The starting design is a 94-residue minibinder that lays its second and third helices against its target, a tetracycline repressor TetR C-terminal domain-containing protein from Paenibacillus sp. J2TS4.

Target sequence: MAVLRRADIITILPQFLIDVIAAGFDDSQIPWIASILKNYVLGFVAEETRLVSWADQSDATPEQFSQEYQQMYSILPKEQFPNIIRLATYTTSTDWQQEFHFGLSVLIDGLSAKKP

Starting binder sequence: MSYEEAMKKIKELLEEAVEAKEKGDEEKAIKLLNEASKILEEIIEEKAEELDEAADKLEESGSPEAAREYEKEAEELFILVDLLIVILFLLKQS

Backbone model:
């Protein structure tokens, strides 16, 4: 399981904050922007730790738990749930770094669109 | 410098910067804020290293206890990041 590290979190945050402040956002919005970013990062950390707790409750490694969860989708009726079954290998992925950076880029693009 | 000594110094620098700004001495306020931000950036880097250590332990053990320590380290790091945001905001006001 690849968890988020300082390179994923710290390298981006200082540069982003400088760009936000330099962009001339309203003073009232700067704390909101900081809160959005913080909640996004800590939400990913919480989900990583939640997977560990669920696997432990099942006497499994996180990888084993993820595999078992993906297999549960295969017992669904294919004609009624074709998309869930097709996406099953991605639903409990342990590639958090790639998912994190994708979502972060969405947040940055959204903030860029709101620059004065 | 220890974590406690650094946080005490940052607090003193911020208090002095506010006083300088109230007296209209913007150059002094900017100098003090930059000094505080440099100390804070060093502490943030040290805390970020502790996060990597907690991440190593979590990847090695996969235990709920290691996961809680990792989450705690991330939360503490963001307390320091929030403080850095305040300092950068005060520098913009100058």
């Amino acid at each position: 399981m690849a968890v988020l590290r300082r390179a994923d979190i710290i390298t981006i945050l200082p540069q982003f904050l400088i760009d936000v402040i330099a962009a001339g956002f309203d003073d009232s919005q700067i704390p909101w922007i900081a809160s959005i970013l913080k909640n996004y990062v800590l939400g990913f950390v919480a989900e990583e730790t939640r997977l560990v707790s669920w696997a432990d409750q099942s006497d499994a490694t996180p990888e084993q738990f993820s595999q078992e969860y993906q297999q549960m989708y295969s017992i669904l009726p294919k004609e009624q749930f074709p998309n869930i079954i097709r996406l099953a290998t991605y639903t409990t992925s342990t590639d958090w770094q790639q998912e994190f950076h994708f979502g972060l880029s969405v947040l940055i693009d959204g903030l860029s669109a709101k620059k004065p | 410098m220890s974590y406690e000594e650094a946080m005490k110094k940052i607090k003193e620098l911020l208090e002095e910067a506010v006083e300088a700004k109230e007296k209209g001495d913007e150059e002094k306020a900017i100098k003090l804020l930059n000094e505080a931000s440099k100390i804070l950036e060093e502490i943030i880097e040290e805390k970020a290293e502790e996060l990597d250590e907690a991440a190593d332990k979590l990847e090695e053990s996969g235990s709920p206890e290691a996961a809680r320590e990792y989450e705690k380290e991330a939360e503490e790091l963001f307390i320091l990041v929030d403080l850095l945001i305040v300092i950068l905001f005060l520098l913009k006001q100058s």

All structures and binding effects described here are computed, not measured.

The binder's helix 2 presents acidic side chains to the target's Arg5 and Arg6. Helix 3 runs along a largely hydrophobic, helical surface, where binder Tyr70 and Phe78 each touch several residues and binder Asp82 pairs with target Lys38. Each variant is built on the best design so far, and every swap is in the binder.

The first variant is Ala48→Pro/Asp52→Asn/Asp56→Glu/Glu71→Asp. Ala48 rests against target Arg6 and Ile10, Asp52 hydrogen-bonds with target Arg5 and Arg6, Asp56 pairs with that same Arg5, and Glu71 meets target Val45 and Thr49. Following these swaps, the target is predicted to be bound less well than by the starting design. No reliable pose emerges. Proline may distort helix 2, but its effect cannot be separated from the others.

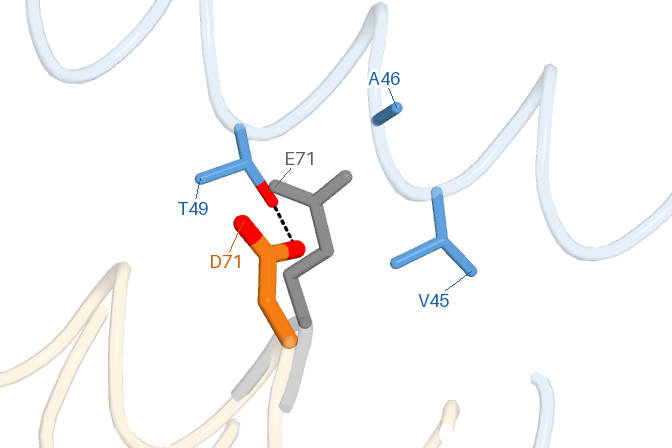
Glu71→Asp, with the old side chain in gray, the new one in orange, and target Val45, Ala46 and Thr49 in blue. Dashes in these pictures mark polar contacts in a single prediction; the text follows the consensus of the predictions, so the two can differ.

Ala48→Leu alone enlarges the helix 2 side chain that lies against target Arg6 and Ile10. The predicted consequence is greatly strengthened binding, making this the best design so far. Leu48 touches target Arg6 and Leu13. Binder Leu77 shifts from target Ile10 to Leu13, and binder Leu84 picks up target Pro14, although binder Lys92 loses a hydrogen bond. Leucine probably fills hydrophobic space that alanine leaves open.

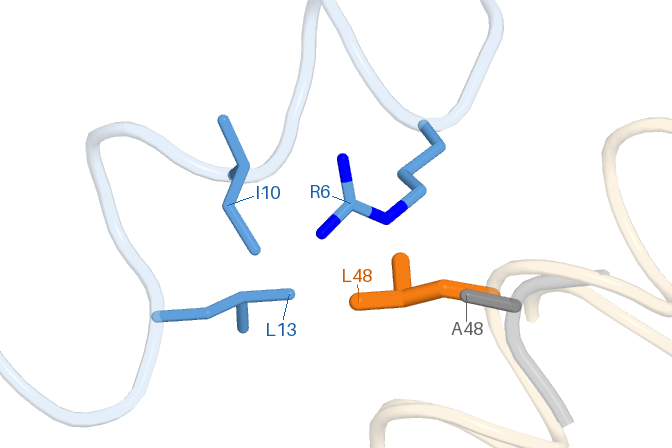
Ala48→Leu beside target Arg6, Ile10 and Leu13.

Glu75→Ile replaces a helix 3 glutamate that only grazes target Leu42. The swap weakens modelled binding and is dropped. Isoleucine does no more than graze Leu42 either, and binder Phe89 loses touch with target Ile30. The added hydrophobic surface seems to buy no packing.

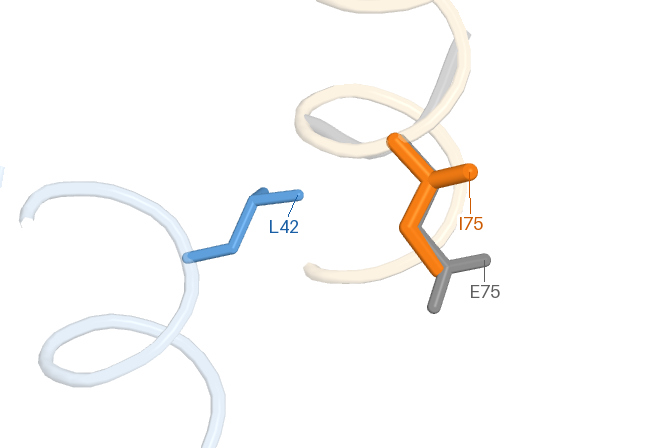
Glu75→Ile next to target Leu42.

Ala55→Gly/Ala67→Val/Phe78→Met/Phe89→Tyr spans both helices. Ala55 touches target Arg5, and Ala67 target Thr49 and Val52. Phe78 sits among target Leu13, Lys38, Val41 and Leu42, while Phe89 meets target Asp27, Ile30 and Pro31. For complex formation, the computed result is a large loss. Gly55 makes no lasting contact, Val67 keeps only Thr49, and Met78 misses Leu13. Tyr89 adds a hydrogen bond to Asp27, but binder Glu45 loses its salt bridge to target Arg6. Thinner packing and a flexible glycine within a helix may both contribute.

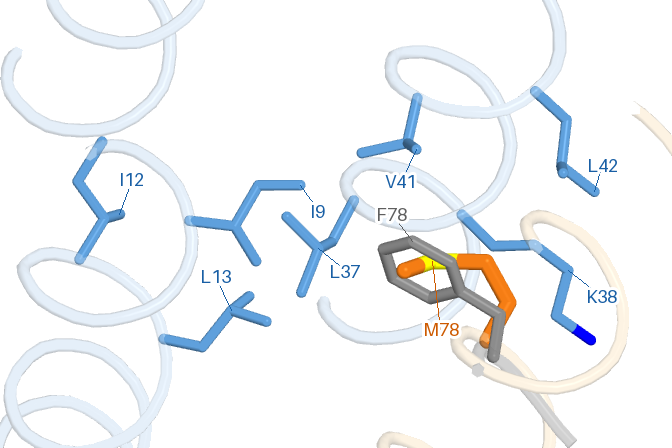
Phe78→Met, one swap of this variant, among target Leu13, Lys38, Val41 and Leu42.

Phe78→Met by itself removes the ring lying between target Leu13, Lys38, Val41 and Leu42. This is predicted to be an affinity-reducing change, so Phe78 stays. Methionine keeps the other contacts but misses Leu13, as now do binder Leu48 and Leu77. In this setting, the ring appears to hold together a hydrophobic cluster around that target leucine.

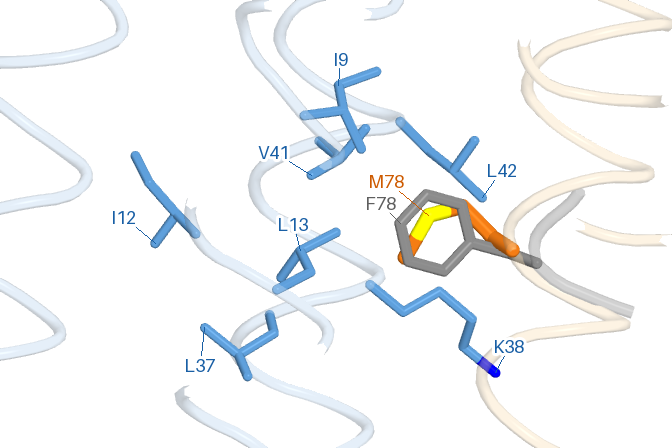
Phe78→Met with nearby target residues, including Ile9, Leu13, Leu37 and Val41.

Ile85→Leu reshapes a helix 3 side chain in contact with target Leu17 and Ala34. After this swap, the target is expected to be bound better, and Leu85 joins Leu48 in the best design so far. The leucine only brushes target Ile21, Ile30, Pro31 and Ala34, and binder Glu71 loses its hydrogen bond to target Thr49, so the contacts do not explain the gain. Leucine's greater preference for helices may play a part.

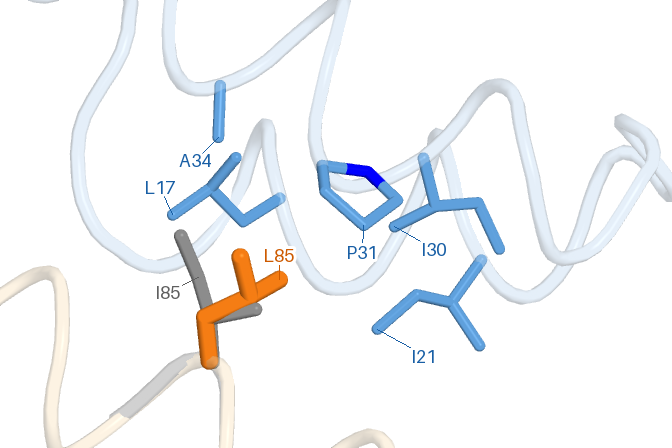
Ile85→Leu amid target Leu17, Ile21, Ile30, Pro31 and Ala34.

Leu51→Phe/Asp82→Val changes a helix 2 leucine that skims target Arg5, Arg6 and Ile9, along with the aspartate paired with target Lys38. The computed consequence is weakened binding, and the pair is set aside. Phe51 settles against target Leu4 and Arg5, and Val82 against target Ala34, but the salt bridge is gone. Leaving the lysine without a partner plausibly costs more than the new packing returns.

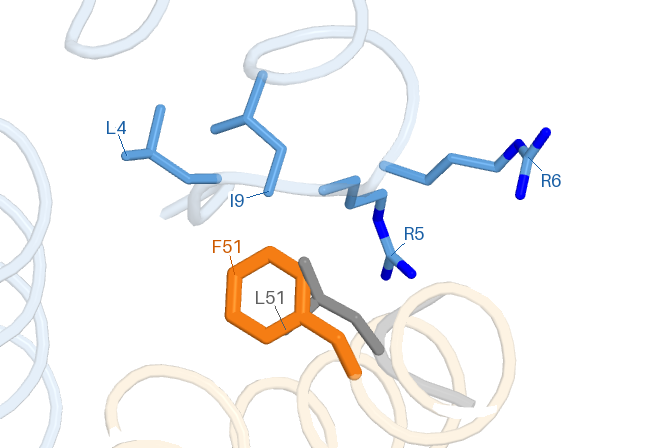
Leu51→Phe near target Leu4, Arg5, Arg6 and Ile9.

Ala67→Leu/Glu71→Asp/Leu84→Glu/Phe89→Trp lies entirely in helix 3. Ala67 touches target Thr49 and Val52, and the other three touch target Val45, Pro14 and Asp27, respectively. Together the swaps sharply weaken predicted binding, and the binder can no longer be placed with confidence. Crowding by the larger side chains, or a new charge beside a hydrophobic surface, could be responsible.

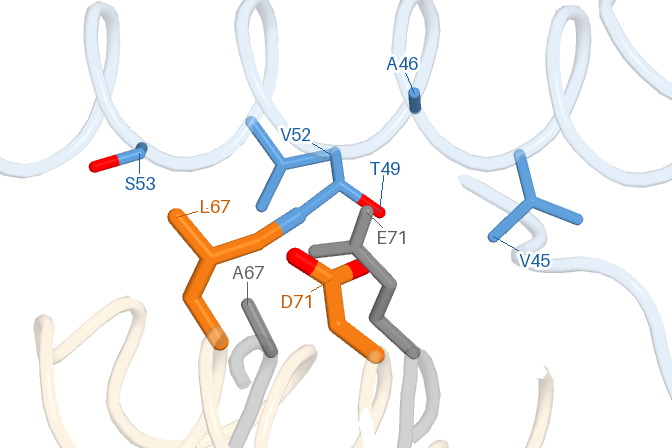
Ala67→Leu/Glu71→Asp facing target Val45, Thr49, Val52 and Ser53.

Asp82→Val now comes alone, replacing the salt-bridge partner of target Lys38. The modelled effect on complex formation is a large loss. There is no dependable pose to inspect, but the result suggests that this design relies on a polar partner for the lysine. It also suggests that Phe51 softens the damage when the two swaps come together.

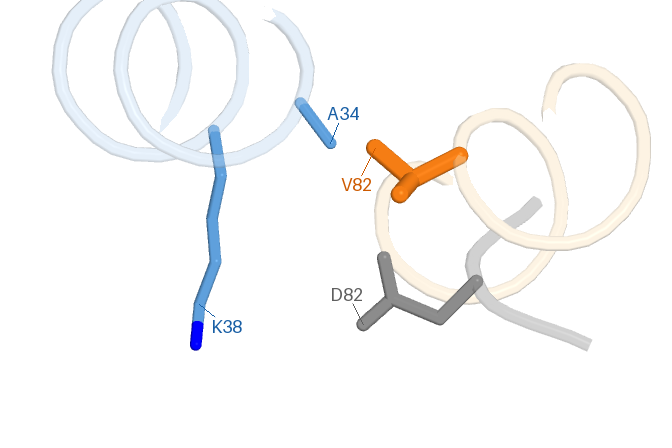
Asp82→Val beside target Ala34 and Lys38.

Leu48→Ala restores the starting residue where leucine currently leans on target Arg6. The change is predicted to be strongly affinity-reducing, and Leu48 is kept. Alanine touches target Arg6 and Ile10, while binder Leu77 and Val81 both lose target Leu13. This mirrors the forward swap and implies that Leu48 also helps its neighbours pack.

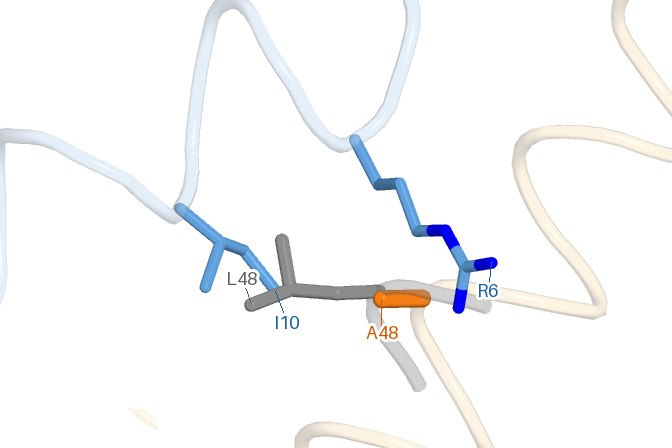
Leu48→Ala with target Arg6 and Ile10.

In Leu51→Phe/Phe78→Met/Ile79→Asn/Phe89→His, the outgoing Leu51 lightly touches target Arg5, Arg6 and Ile9, and Phe78 contacts target Leu13, Lys38, Val41 and Leu42. Ile79 has no consistent partner, and Phe89 rests on target Asp27. With these swaps, the target is predicted to be bound better, and all four enter the best design so far.

Phe51 lies against target Leu4 and Arg5, and Met78 against target Leu37, Lys38 and Val41. Asn79 hydrogen-bonds to that lysine, while His89 hydrogen-bonds to target Asp27 and touches Ile30. No single swap can take the credit. Met78 is unfavorable alone, so its companions presumably either outweigh its cost or change how it fits.

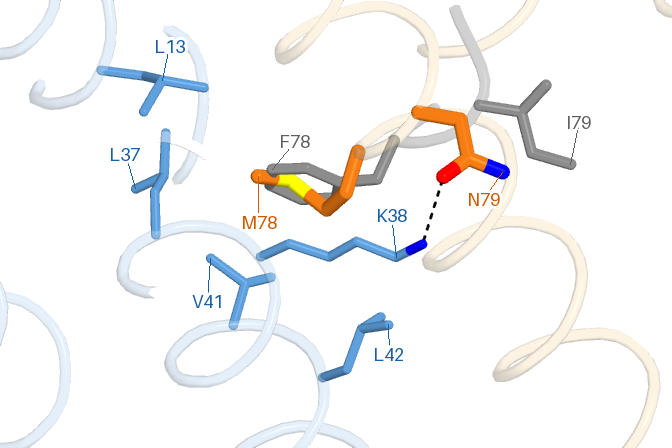
Phe78→Met/Ile79→Asn against target Leu13, Leu37, Lys38, Val41 and Leu42.

Ala67→Val/Asp82→Val alters an alanine touching target Thr49 and an aspartate that now rests on target Ala34. The expected consequence is strengthened binding, and both valines are carried forward. Each keeps its predecessor's contact. Elsewhere, binder Phe51 reaches target Ile9, binder Leu58 reaches target Val3, and binder Asp52 trades a backbone hydrogen bond for a salt bridge with target Arg5.

Val82 thus appears in two losing variants and then a winning one. A likely explanation is that Asn79 now partners target Lys38, so replacing Asp82 no longer breaks a salt bridge. How much each valine adds remains unresolved.

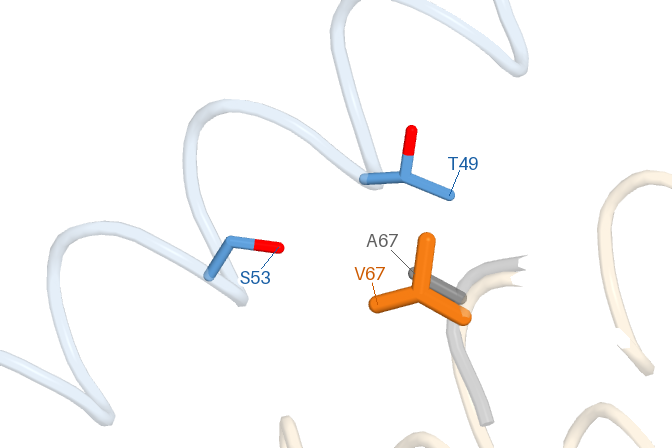
Ala67→Val near target Thr49 and Ser53.

Val81→Phe puts a ring where helix 3 meets target Leu13 and Leu17. The swap leaves predicted binding essentially unchanged, so Val81 remains. Phe81 keeps Leu13 and exchanges Leu17 for target Ile9, apparently trading one hydrophobic contact for another of similar worth.

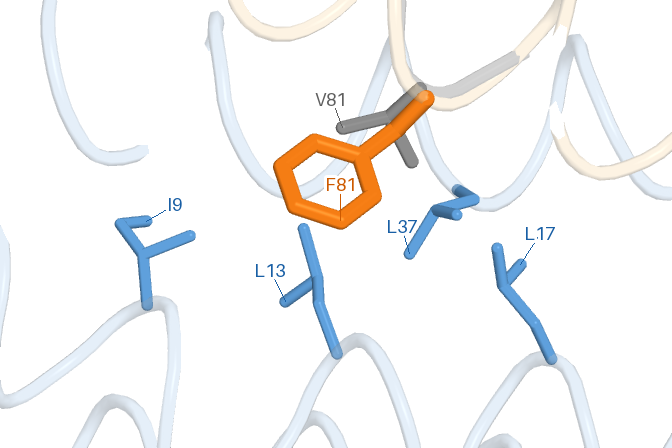
Val81→Phe among target Ile9, Leu13, Leu17 and Leu37.

Next is Tyr70→Glu/Met78→Trp. Tyr70 nestles against target Val3, Val45 and Thr49 and hydrogen-bonds to the target's Glu48 and Leu4 backbone. Met78 by now touches target Leu13, Leu37, Lys38, Val41 and Leu42. For complex formation, the prediction is a large loss, with no trustworthy pose. Glutamate would give up the ring's packing and bring a like charge near target Glu48, and tryptophan may be too bulky, but neither swap is tested alone.

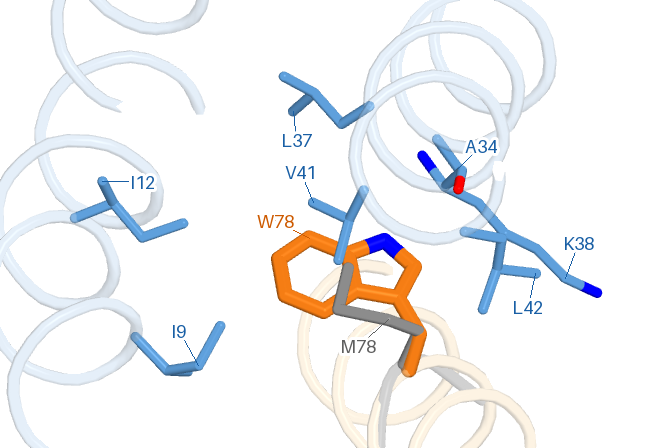
Met78→Trp with target residues including Leu37, Lys38, Val41 and Leu42.

Glu49→Asp shortens a helix 2 side chain that only just reaches target Arg6. This is computed to be an affinity-neutral change and is not adopted. Asp49 does form a salt bridge with the arginine, which may add little because binder Glu45 already supplies one.

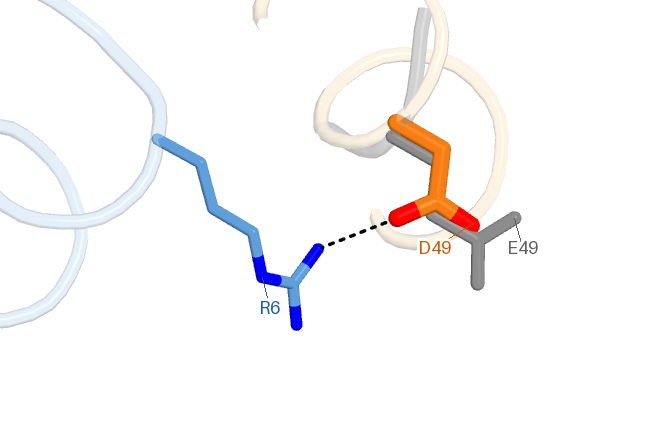
Glu49→Asp beside target Arg6.

Leu84→Val trims a helix 3 residue lying on target Leu17. Following the swap, the target is predicted to be bound about as well as before, and Leu84 stays. Valine still touches Leu17, so a smaller hydrophobic side chain seems sufficient here.

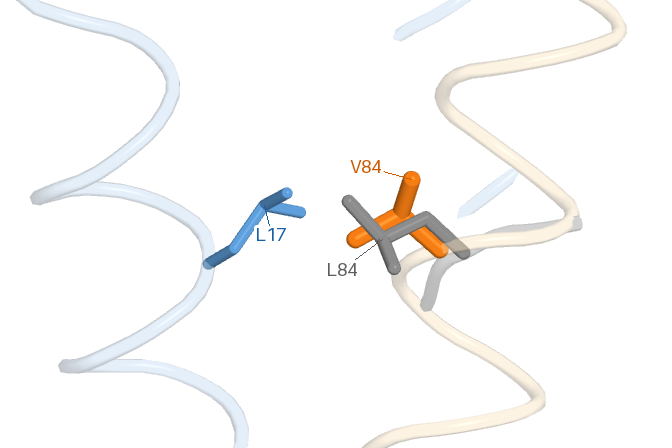
Leu84→Val next to target Leu17.

Glu71→Asp, on its own, shortens a residue that touches and hydrogen-bonds to target Thr49. The modelled consequence is preserved binding, and Glu71 is retained. Asp71 loses the hydrogen bond and merely skims target Val45 and Thr49. That bond appears dispensable, which hints that other swaps drive the losses in the earlier variants containing Asp71, although their backgrounds differ.

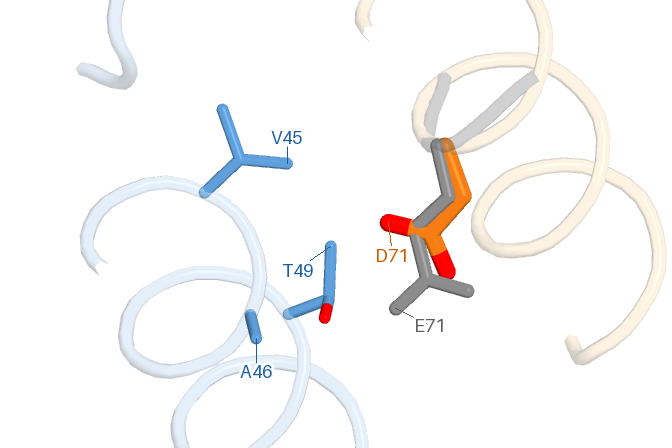
Glu71→Asp facing target Val45, Ala46 and Thr49.

The best design overall carries Ala48→Leu/Leu51→Phe/Ala67→Val/Phe78→Met/Ile79→Asn/Asp82→Val/Ile85→Leu/Phe89→His. It is predicted to bind far better than the starting design, and its interface is modelled with confidence.

Final binder sequence: MSYEEAMKKIKELLEEAVEAKEKGDEEKAIKLLNEASKILEEIIEEKLEEFDEAADKLEESGSPEAVREYEKEAEELMNLVVLLLVILHLLKQS

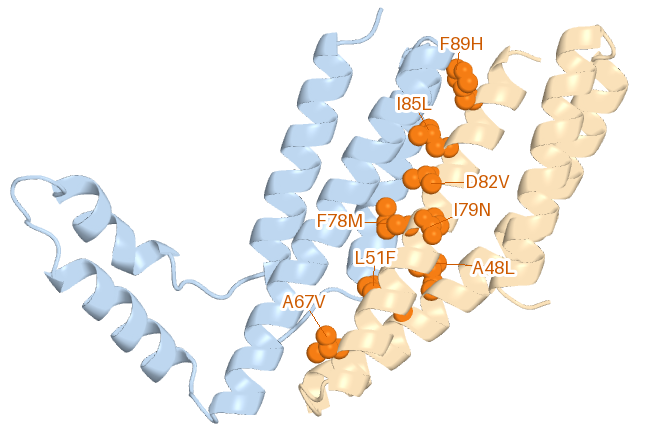
The final complex, with the target in pale blue, the binder in pale orange, and side chains that differ from the start as orange spheres.

Against this target, the predictions favor a hydrophobic face bordered by matched polar groups. On binder helix 2, the clearest preference is for leucine over alanine at position 48, where it finally meets target Arg6, Ile9 and Ile10. Phe51 extends that packing, while acidic residues at binder positions 45, 52, 56 and 59 engage target Arg5 and Arg6.

On helix 3, the favored design keeps Tyr70 for both packing and hydrogen bonding. Nonpolar side chains at binder positions 77, 78, 81, 84, 85 and 88 cover the target's helices, with leucine preferred to isoleucine at 85. At 78, phenylalanine beats methionine in a direct comparison, and methionine succeeds only alongside other swaps. Target Lys38 appears to need a polar partner, whether binder Asp82 or Asn79, and binder His89 offers a hydrogen bond to target Asp27. Positions 49, 71, 81 and 84 each tolerate a swap that preserves their acidic or hydrophobic character.

The predictions argue against shrinking binder Leu48, placing isoleucine at 75, or leaving target Lys38 unpartnered. With less certainty, because these swaps appear only in combinations, they also disfavor proline or glycine within helix 2, glutamate at 70 or 84, leucine at 67, and tryptophan at 78 or 89.